How can an antibody grip a surface that mixes helices with loops, acidic with basic side chains, and offers stretches of bare backbone? That is the problem posed by this site on a STAS/SEC14 domain-containing protein from Chondromyces. The structures and outcomes here all come from computation, and no assay stands behind them.

Target: MFLIKVDRIRALVLCTLWGRIELDEMRRFDTEFGDALTCLQGRNIRINADFRGLKPVAPQIAEILRRRQEHALDCGATKIAEVADSEVLSLQLTRIARESGADRITRRFPTDLAARVWLLDDQA

Starting antibody Fv: VH: EVQLQQSGAELVRPGALVKLSCKASGFPLTKFPIHWVKQRPEQGLELIGWINPKNGEIIYDPKFQDKASITADTSSNTAYLQLSSLTSEDTAVYYCARSKRRRLDYWGQGTTLTVSS VL: DIKMTQSPSSMSASLGESVTITCKASRDVYHGISWYQQKPWKSPKTLIYYASKLQDGVPSRFSGSGSGQDYSLTISSLESDDTATYYCLQSYEELLTFGSGTKLELK

Here is the predicted structure of the unmutated complex.
Amino acid sequence: MFLIKVDRIRALVLCTLWGRIELDEMRRFDTEFGDALTCLQGRNIRINADFRGLKPVAPQIAEILRRRQEHALDCGATKIAEVADSEVLSLQLTRIARESGADRITRRFPTDLAARVWLLDDQA
Amino acid sequence: EVQLQQSGAELVRPGALVKLSCKASGFPLTKFPIHWVKQRPEQGLELIGWINPKNGEIIYDPKFQDKASITADTSSNTAYLQLSSLTSEDTAVYYCARSKRRRLDYWGQGTTLTVSS
Amino acid sequence: DIKMTQSPSSMSASLGESVTITCKASRDVYHGISWYQQKPWKSPKTLIYYASKLQDGVPSRFSGSGSGQDYSLTISSLESDDTATYYCLQSYEELLTFGSGTKLELK
């Protein structure tokens, strides 16, 4: 399951993935998230990725996440906040971020509120 | 091969209007922001603004907001910079550049604009 | 709007020496710094991005460092081809700002 929202005023992409996500559903996420990034390219993009309740992902799913993190960097993302409640998934996310190069701009938070505060802390 | 080919040098009079072009090859214009950069003789680089050709959104440096108009034509894979009410302060080389990963990774060769009475 | 203070404005150095050019941002730019080389009558060329990452095809004697507000470009083992003007660029904010430039000449 996934949901994507875009706050165009703040250049903020909010995505939520949860449960056991299958490849067909992840391909739809891939398309929608990619379109959101391209529509914001060049802006100071911030991403809130809420992974609470997401099960550890298969390699093909991890590869889609890796490619979208690379695409986010290409489009100008400067902050990625990950909200996660699983140690196993957190290890997967850390590896994925290192493989994409997004690890330098990624922080993990236990709550959506903490993530949002960090994502927007340099805005007046 | 990724290239940005700019239009040729311009010699114009004060008060005129000019439109400079930047044709992209080796990539679709919709996939990358295009920036315009001004460099006056023996001076540094300054941003004019940039466009997201995917949706036409534009951001200008406030100094150029009443001077410059940036557009893109995705069907011809070309970005444009229009400068109005030209004065001697507009005499400069104008570059277009593509951005990727928050750097200007490919630059056009530059267009020299001379504003002379 | 982030102001970039680049220094020095010019310098001379001998072949084989090492030089360092600095840029200070008016606030934290979170490694959103890139460095450019511009030779006379040429467009700028990317050397370094994300403060320390070397652009493909650029010799490893170019290196970048820094964090927060303070960033540096180091050129080791200077060659005559390094005669150019060098610019930093902050790209953390959407409205990009260049440093004022550093002219480097070889003795």

Numbering runs sequentially along each chain, and antibody residues are marked VH or VL. Each design is built on, and compared with, the best so far, called the working design.

## Design 1: VH 32 and 101

Q: What is the expected binding outcome of VH Phe32Asp with VH Arg101Met?

A: Likely greatly impaired. The antibody can no longer be placed on the target with confidence. VH Phe32 only grazes target Gln41, but VH Arg101 lies against target Leu73 and Asp74, holding the latter by a salt bridge and a backbone hydrogen bond. Methionine cannot supply that charge, a plausible cause, though the new aspartate may also contribute.

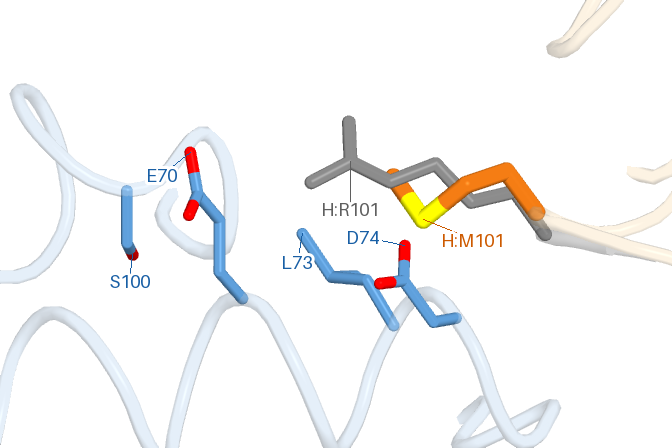
VH Arg101Met laid onto the earlier pose near target Glu70, Leu73, Asp74 and Ser100, with the old side chain gray, the new one orange and the target blue. Here and below, any dashes link polar atoms that lie close in one sampled model; the text counts only contacts that most of the models share.

## Design 2: VH 32 and VL 27

Q: Does VH Phe32Trp with VL Arg27Pro strengthen or weaken the modelled complex?

A: It weakens it greatly. The tryptophan reaches target Asp74, while the proline gives up a faint contact with target Asp122. Elsewhere, VH Arg102 leaves target Thr78, and VL Glu94 loses its hydrogen bond to the target Asn44 backbone. Either the added bulk or the proline's rigidity could be shifting the fit.

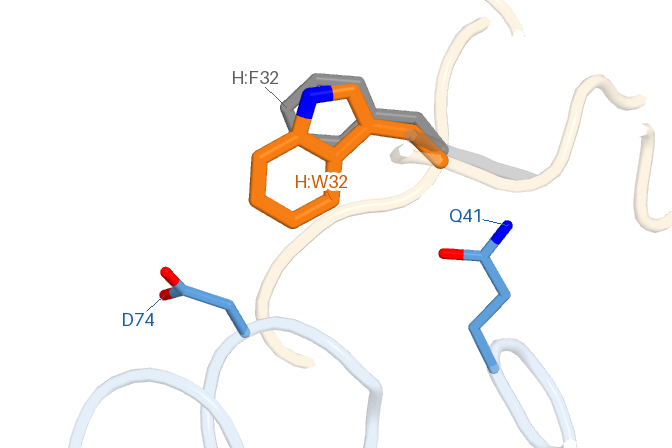
VH Phe32Trp with target Gln41 and Asp74.

## Design 3: VH 99 and VL 55

Q: Is it true that VH Ser99Met with VL Gln55Ala would leave binding unaffected?

A: No, predicted binding rises, and both mutations enter the working design. Neither position touches the target steadily, before or after, and VH Arg102 loses its packing on target Thr78. The contacts do not explain the gain.

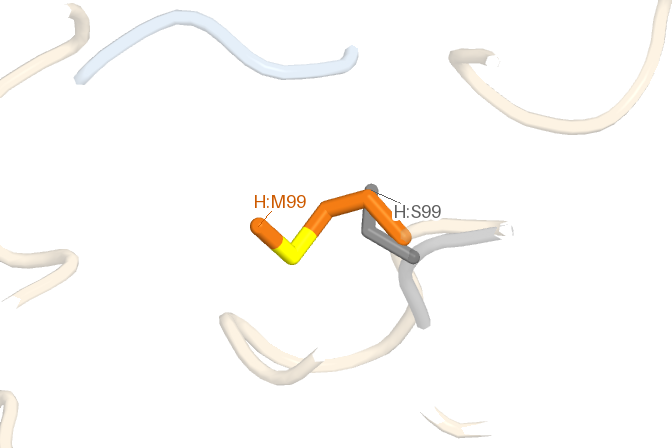
VH Ser99Met, with no target residue near enough to draw.

## Design 4: VH 30 and 57

Q: Is VH Thr30Ser with VH Glu57Leu deleterious to binding?

A: Yes, it is predicted to be. Serine keeps the backbone hydrogen bond from VH 30 to target Gln41. Leucine, however, trades the glutamate's salt bridge with target Arg8 for packing on target Arg43, and VL Tyr50 slips off target Arg104. The lost charge pair is the likelier cause, though it is not tested alone.

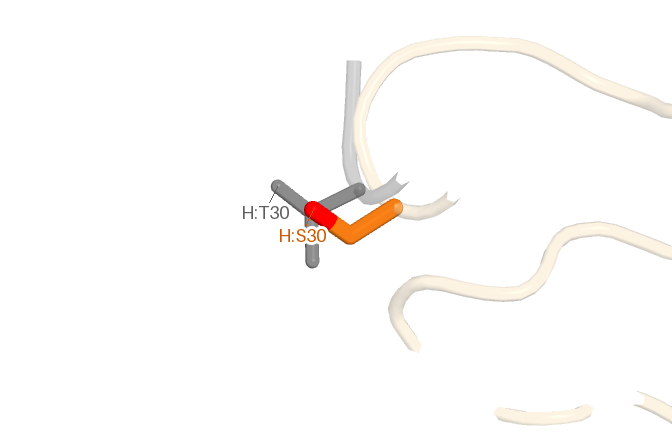
VH Thr30Ser, with no target residue close enough to show.

## Design 5: VH 54 and VL 52

Q: Were the antibody to carry VH Lys54Tyr and VL Ser52Asp, how would it fare?

A: Likely better, and both are carried forward. The lysine packs only on target Thr38, whereas the tyrosine lies along the helix at Asp35, Thr38 and Cys39 and hydrogen-bonds to Asp35. A flat ring with a polar tip suits such a partly polar surface. VL 52, previously out of contact, forms a salt bridge with target Arg104. Either mutation could account for the gain.

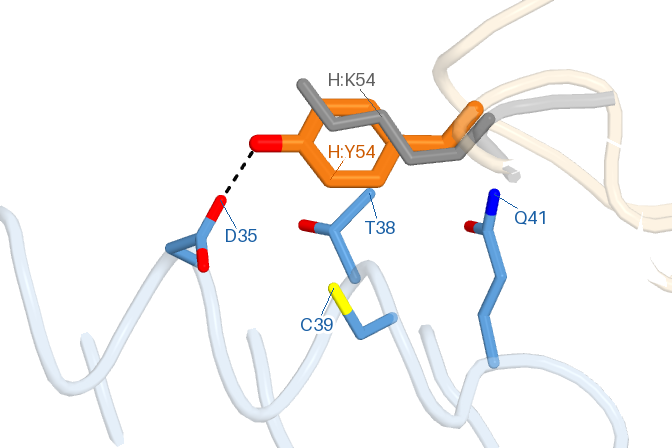
VH Lys54Tyr with target Asp35, Thr38, Cys39 and Gln41.

## Design 6: VL 32

Q: What should we expect of binding with VL Gly32Phe?

A: Likely an improvement, and the mutation joins the working design. Glycine makes no steady contact, while the phenylalanine packs on target Thr78, probably filling an empty space. VH Arg102, back on Thr78 since design 5, now leaves it and gains a hydrogen bond to the target Gly42 backbone.

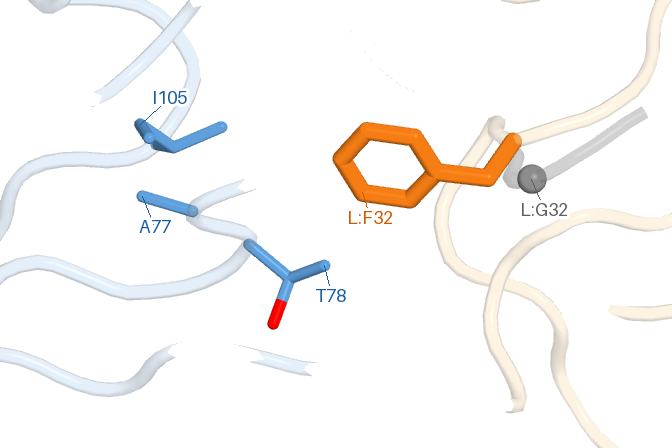
VL Gly32Phe with target Ala77, Thr78 and Ile105.

## Design 7: VH 52 and VL 50

Q: Is the predicted complex stronger or weaker with VH Asn52Thr and VL Tyr50Phe?

A: Much weaker. The asparagine hydrogen-bonds to target Gln41 and to the backbone of Thr38 and Cys39, but threonine merely brushes Gln41. Nearby, VH Thr30 and Tyr54 lose their hydrogen bonds to the target too. VL Phe50 keeps its packing on target Arg104 and adds contacts there and at Ile105, so suspicion falls mainly on VH 52.

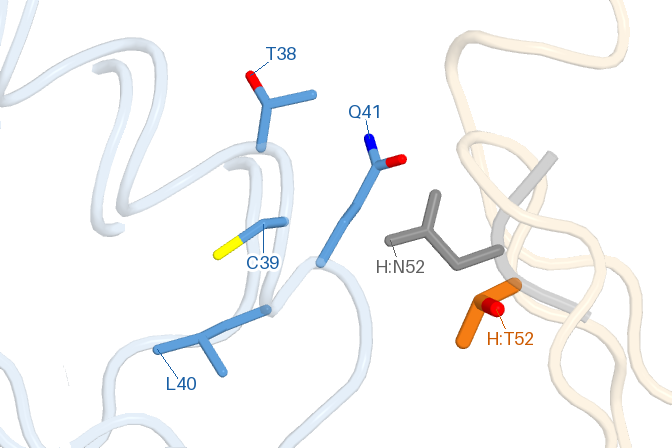
VH Asn52Thr with target Thr38, Cys39, Leu40 and Gln41.

## Design 8: VH 57

Q: Would VH Glu57Asp leave binding as it is?

A: Yes, predicted binding is essentially unaffected, and the working design keeps glutamate. The shorter aspartate still forms the salt bridge with target Arg8. Together with design 4, this suggests that charge matters more here than length.

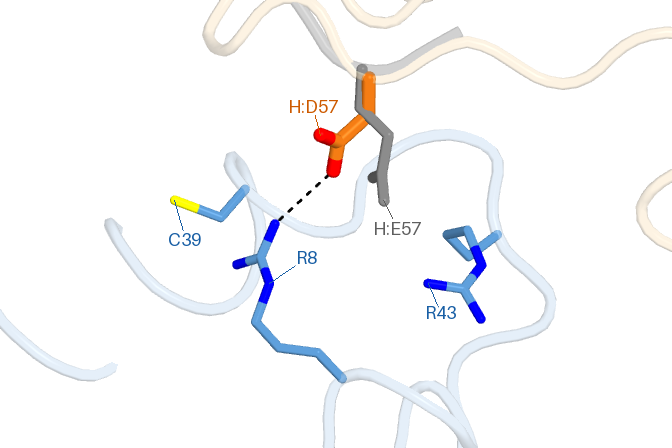
VH Glu57Asp with target Arg8, Cys39 and Arg43.

## Design 9: VH 54 and VL 32

Q: Does VH Tyr54Asp with VL Phe32Ser harm binding?

A: Yes, severely, according to the prediction. The aspartate still touches target Thr38 but loses Cys39 and the hydrogen bond to Asp35, whose negative charge may repel it. The serine hardly reaches target Thr78. New contacts from VL His31 and Tyr50 to target Arg104 do not appear to compensate for removing both rings.

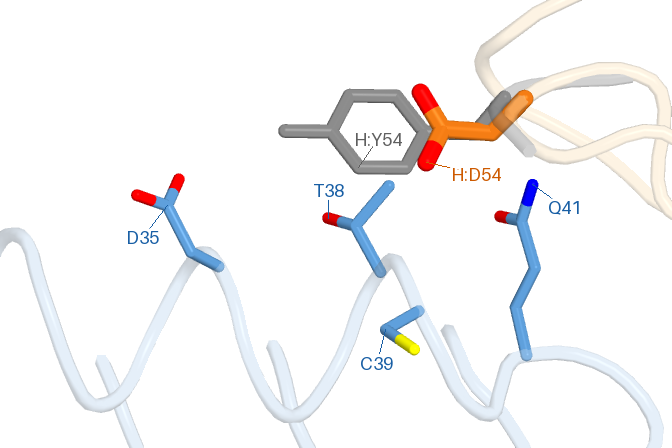
VH Tyr54Asp with target Asp35, Thr38, Cys39 and Gln41.

## Design 10: VH 101 and 102

Q: How would an antibody carrying VH Arg101Asn and VH Arg102Tyr fare?

A: Likely far worse, with no reliable binding pose emerging. VH Arg101 pairs with target Asp74, while VH Arg102 hydrogen-bonds to the backbone of target Gly42, Arg43 and Gly76. Arginine's long reach and spread of donors suit exposed carbonyls, and tyrosine offers no equivalent. As in design 1, VH Arg101 is replaced alongside another residue, so its own share is uncertain.

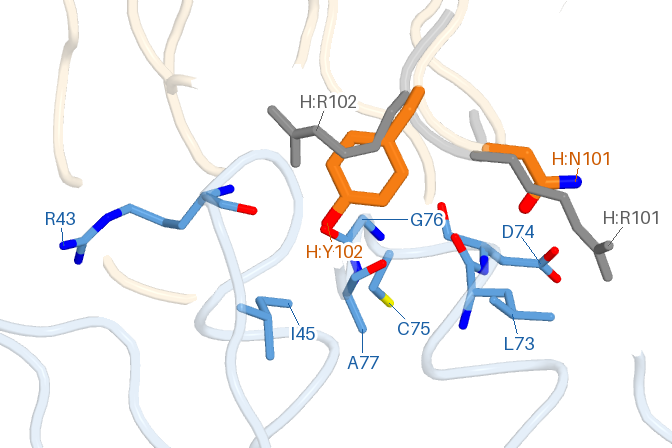
VH Arg102Tyr and Arg101Asn laid onto the earlier pose near target Arg43, Ile45, Leu73, Asp74, Cys75, Gly76 and Ala77.

## Design 11: VH 52

Q: What is the expected effect of VH Asn52Ser on binding?

A: Binding is likely impaired. Serine keeps the hydrogen bond and packing with target Gln41 but loses the backbone of Thr38 and Cys39. VH Tyr54 also lets go of target Asp35, and VH Arg102 loses its hydrogen bond to target Gly76. Like threonine in design 7, serine has a hydroxyl that seems unable to span what the asparagine's amide does.

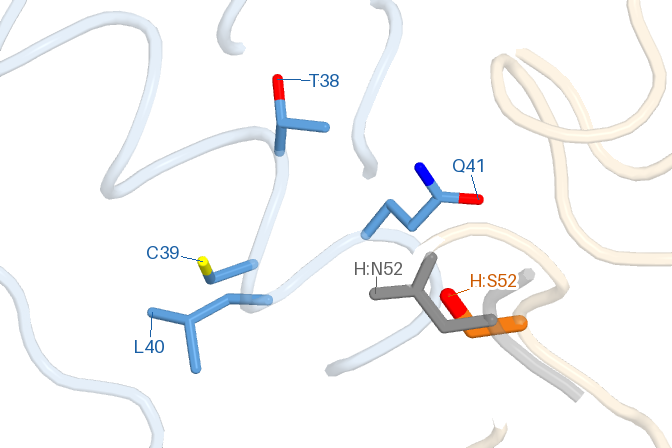
VH Asn52Ser with target Thr38, Cys39, Leu40 and Gln41.

## Design 12: VL 29

Q: Does VL Val29Ile tighten or loosen the modelled complex?

A: It does neither, and valine stays. Neither side chain makes steady contact with the target, and the extra carbon is apparently tolerated.

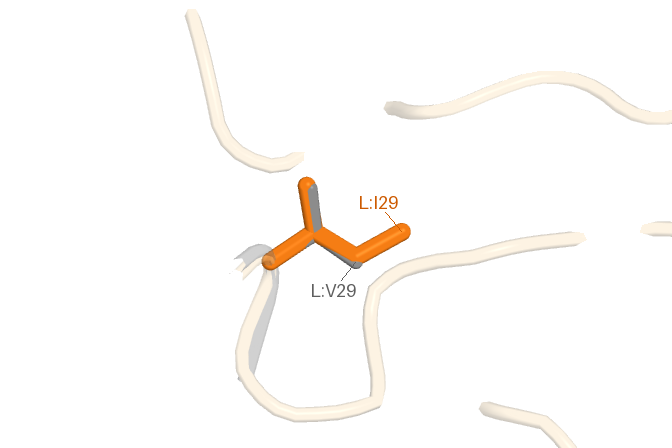
VL Val29Ile, with no target residue in drawing range.

## Design 13: VL 94

Q: Is it true that VL Glu94Ile would make no difference to binding?

A: No, predicted binding drops sharply. The glutamate forms a salt bridge with target Arg43 and a hydrogen bond to the Asn44 backbone. Isoleucine can make neither and only rests against Arg43. VL Tyr92, VH Pro33 and VH Tyr54 also lose contacts, suggesting that this acid helps seat both chains.

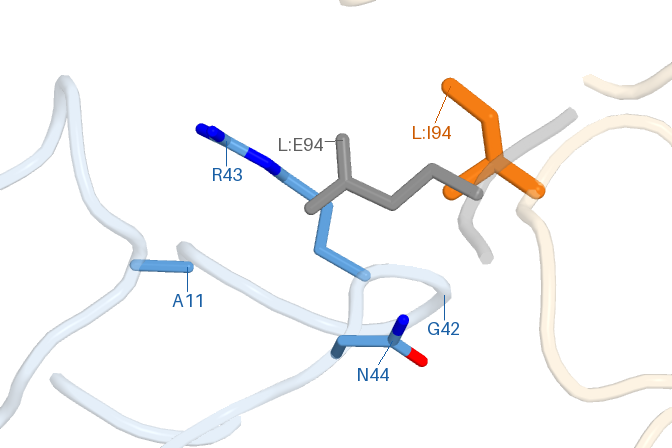
VL Glu94Ile with target Ala11, Gly42, Arg43 and Asn44.

## Design 14: VH 33 and VL 92

Q: Is VH Pro33Ala with VL Tyr92Gln detrimental to binding?

A: No, it is predicted to be about neutral, and neither mutation is adopted. Alanine loosens the packing on target Gln41 and Gly42. Glutamine keeps the hydrogen bonds to target Asn44 and Asp122, but loses the one to Arg46 and the packing on Thr78 and Asp122. New contacts may offset this, as VH Phe32 reaches target Gln41, VH Met99 meets Gly42 and VH Arg102 returns to Thr78.

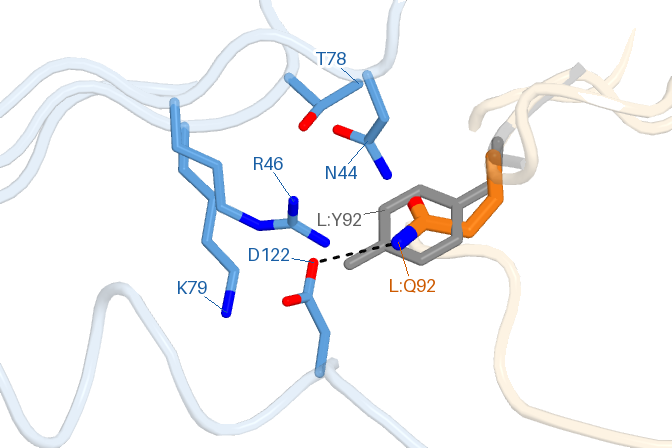
VL Tyr92Gln with target Asn44, Arg46, Thr78, Lys79 and Asp122.

## The resulting antibody

The best overall is design 6, which carries VH Lys54Tyr and Ser99Met with VL Gly32Phe, Ser52Asp and Gln55Ala. Its interface is modelled with confidence, and it is predicted to bind far better than the starting antibody. The salt bridge from VL Asp52 to target Arg104 is not among its final contacts.

Final sequence: VH: EVQLQQSGAELVRPGALVKLSCKASGFPLTKFPIHWVKQRPEQGLELIGWINPYNGEIIYDPKFQDKASITADTSSNTAYLQLSSLTSEDTAVYYCARMKRRRLDYWGQGTTLTVSS VL: DIKMTQSPSSMSASLGESVTITCKASRDVYHFISWYQQKPWKSPKTLIYYADKLADGVPSRFSGSGSGQDYSLTISSLESDDTATYYCLQSYEELLTFGSGTKLELK

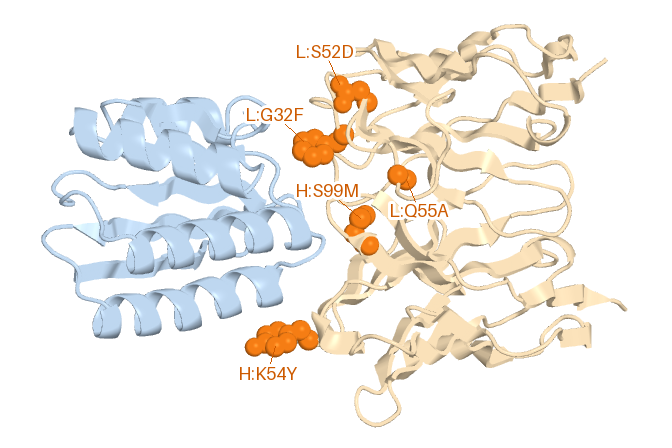
The whole final complex, with the target pale blue, the antibody pale orange and side chains that differ from the start as orange spheres.

## What this target wants

The predictions favor a polar core around target residues 38 to 44, with asparagine at VH 52 bonding to the backbone and glutamate at VL 94 pairing with Arg43. Single mutations support both choices. They also favor arginines at VH 101 and 102, facing target Asp74 and the loop backbone, though these are only changed in paired mutations. Target Arg8 appears to want an acid of either length at VH 57.

Aromatic rings add to that core, with phenylalanine at VL 32 against target Thr78 and, less certainly, tyrosine at VH 54 along the Asp35 helix. VL 29, VL 92 and VH 33 tolerate the changes tried.

The predictions argue against replacing the salt-bridging residues of the core with uncharged ones, swapping the VH 52 amide for a hydroxyl, or trading both added rings for small polar side chains.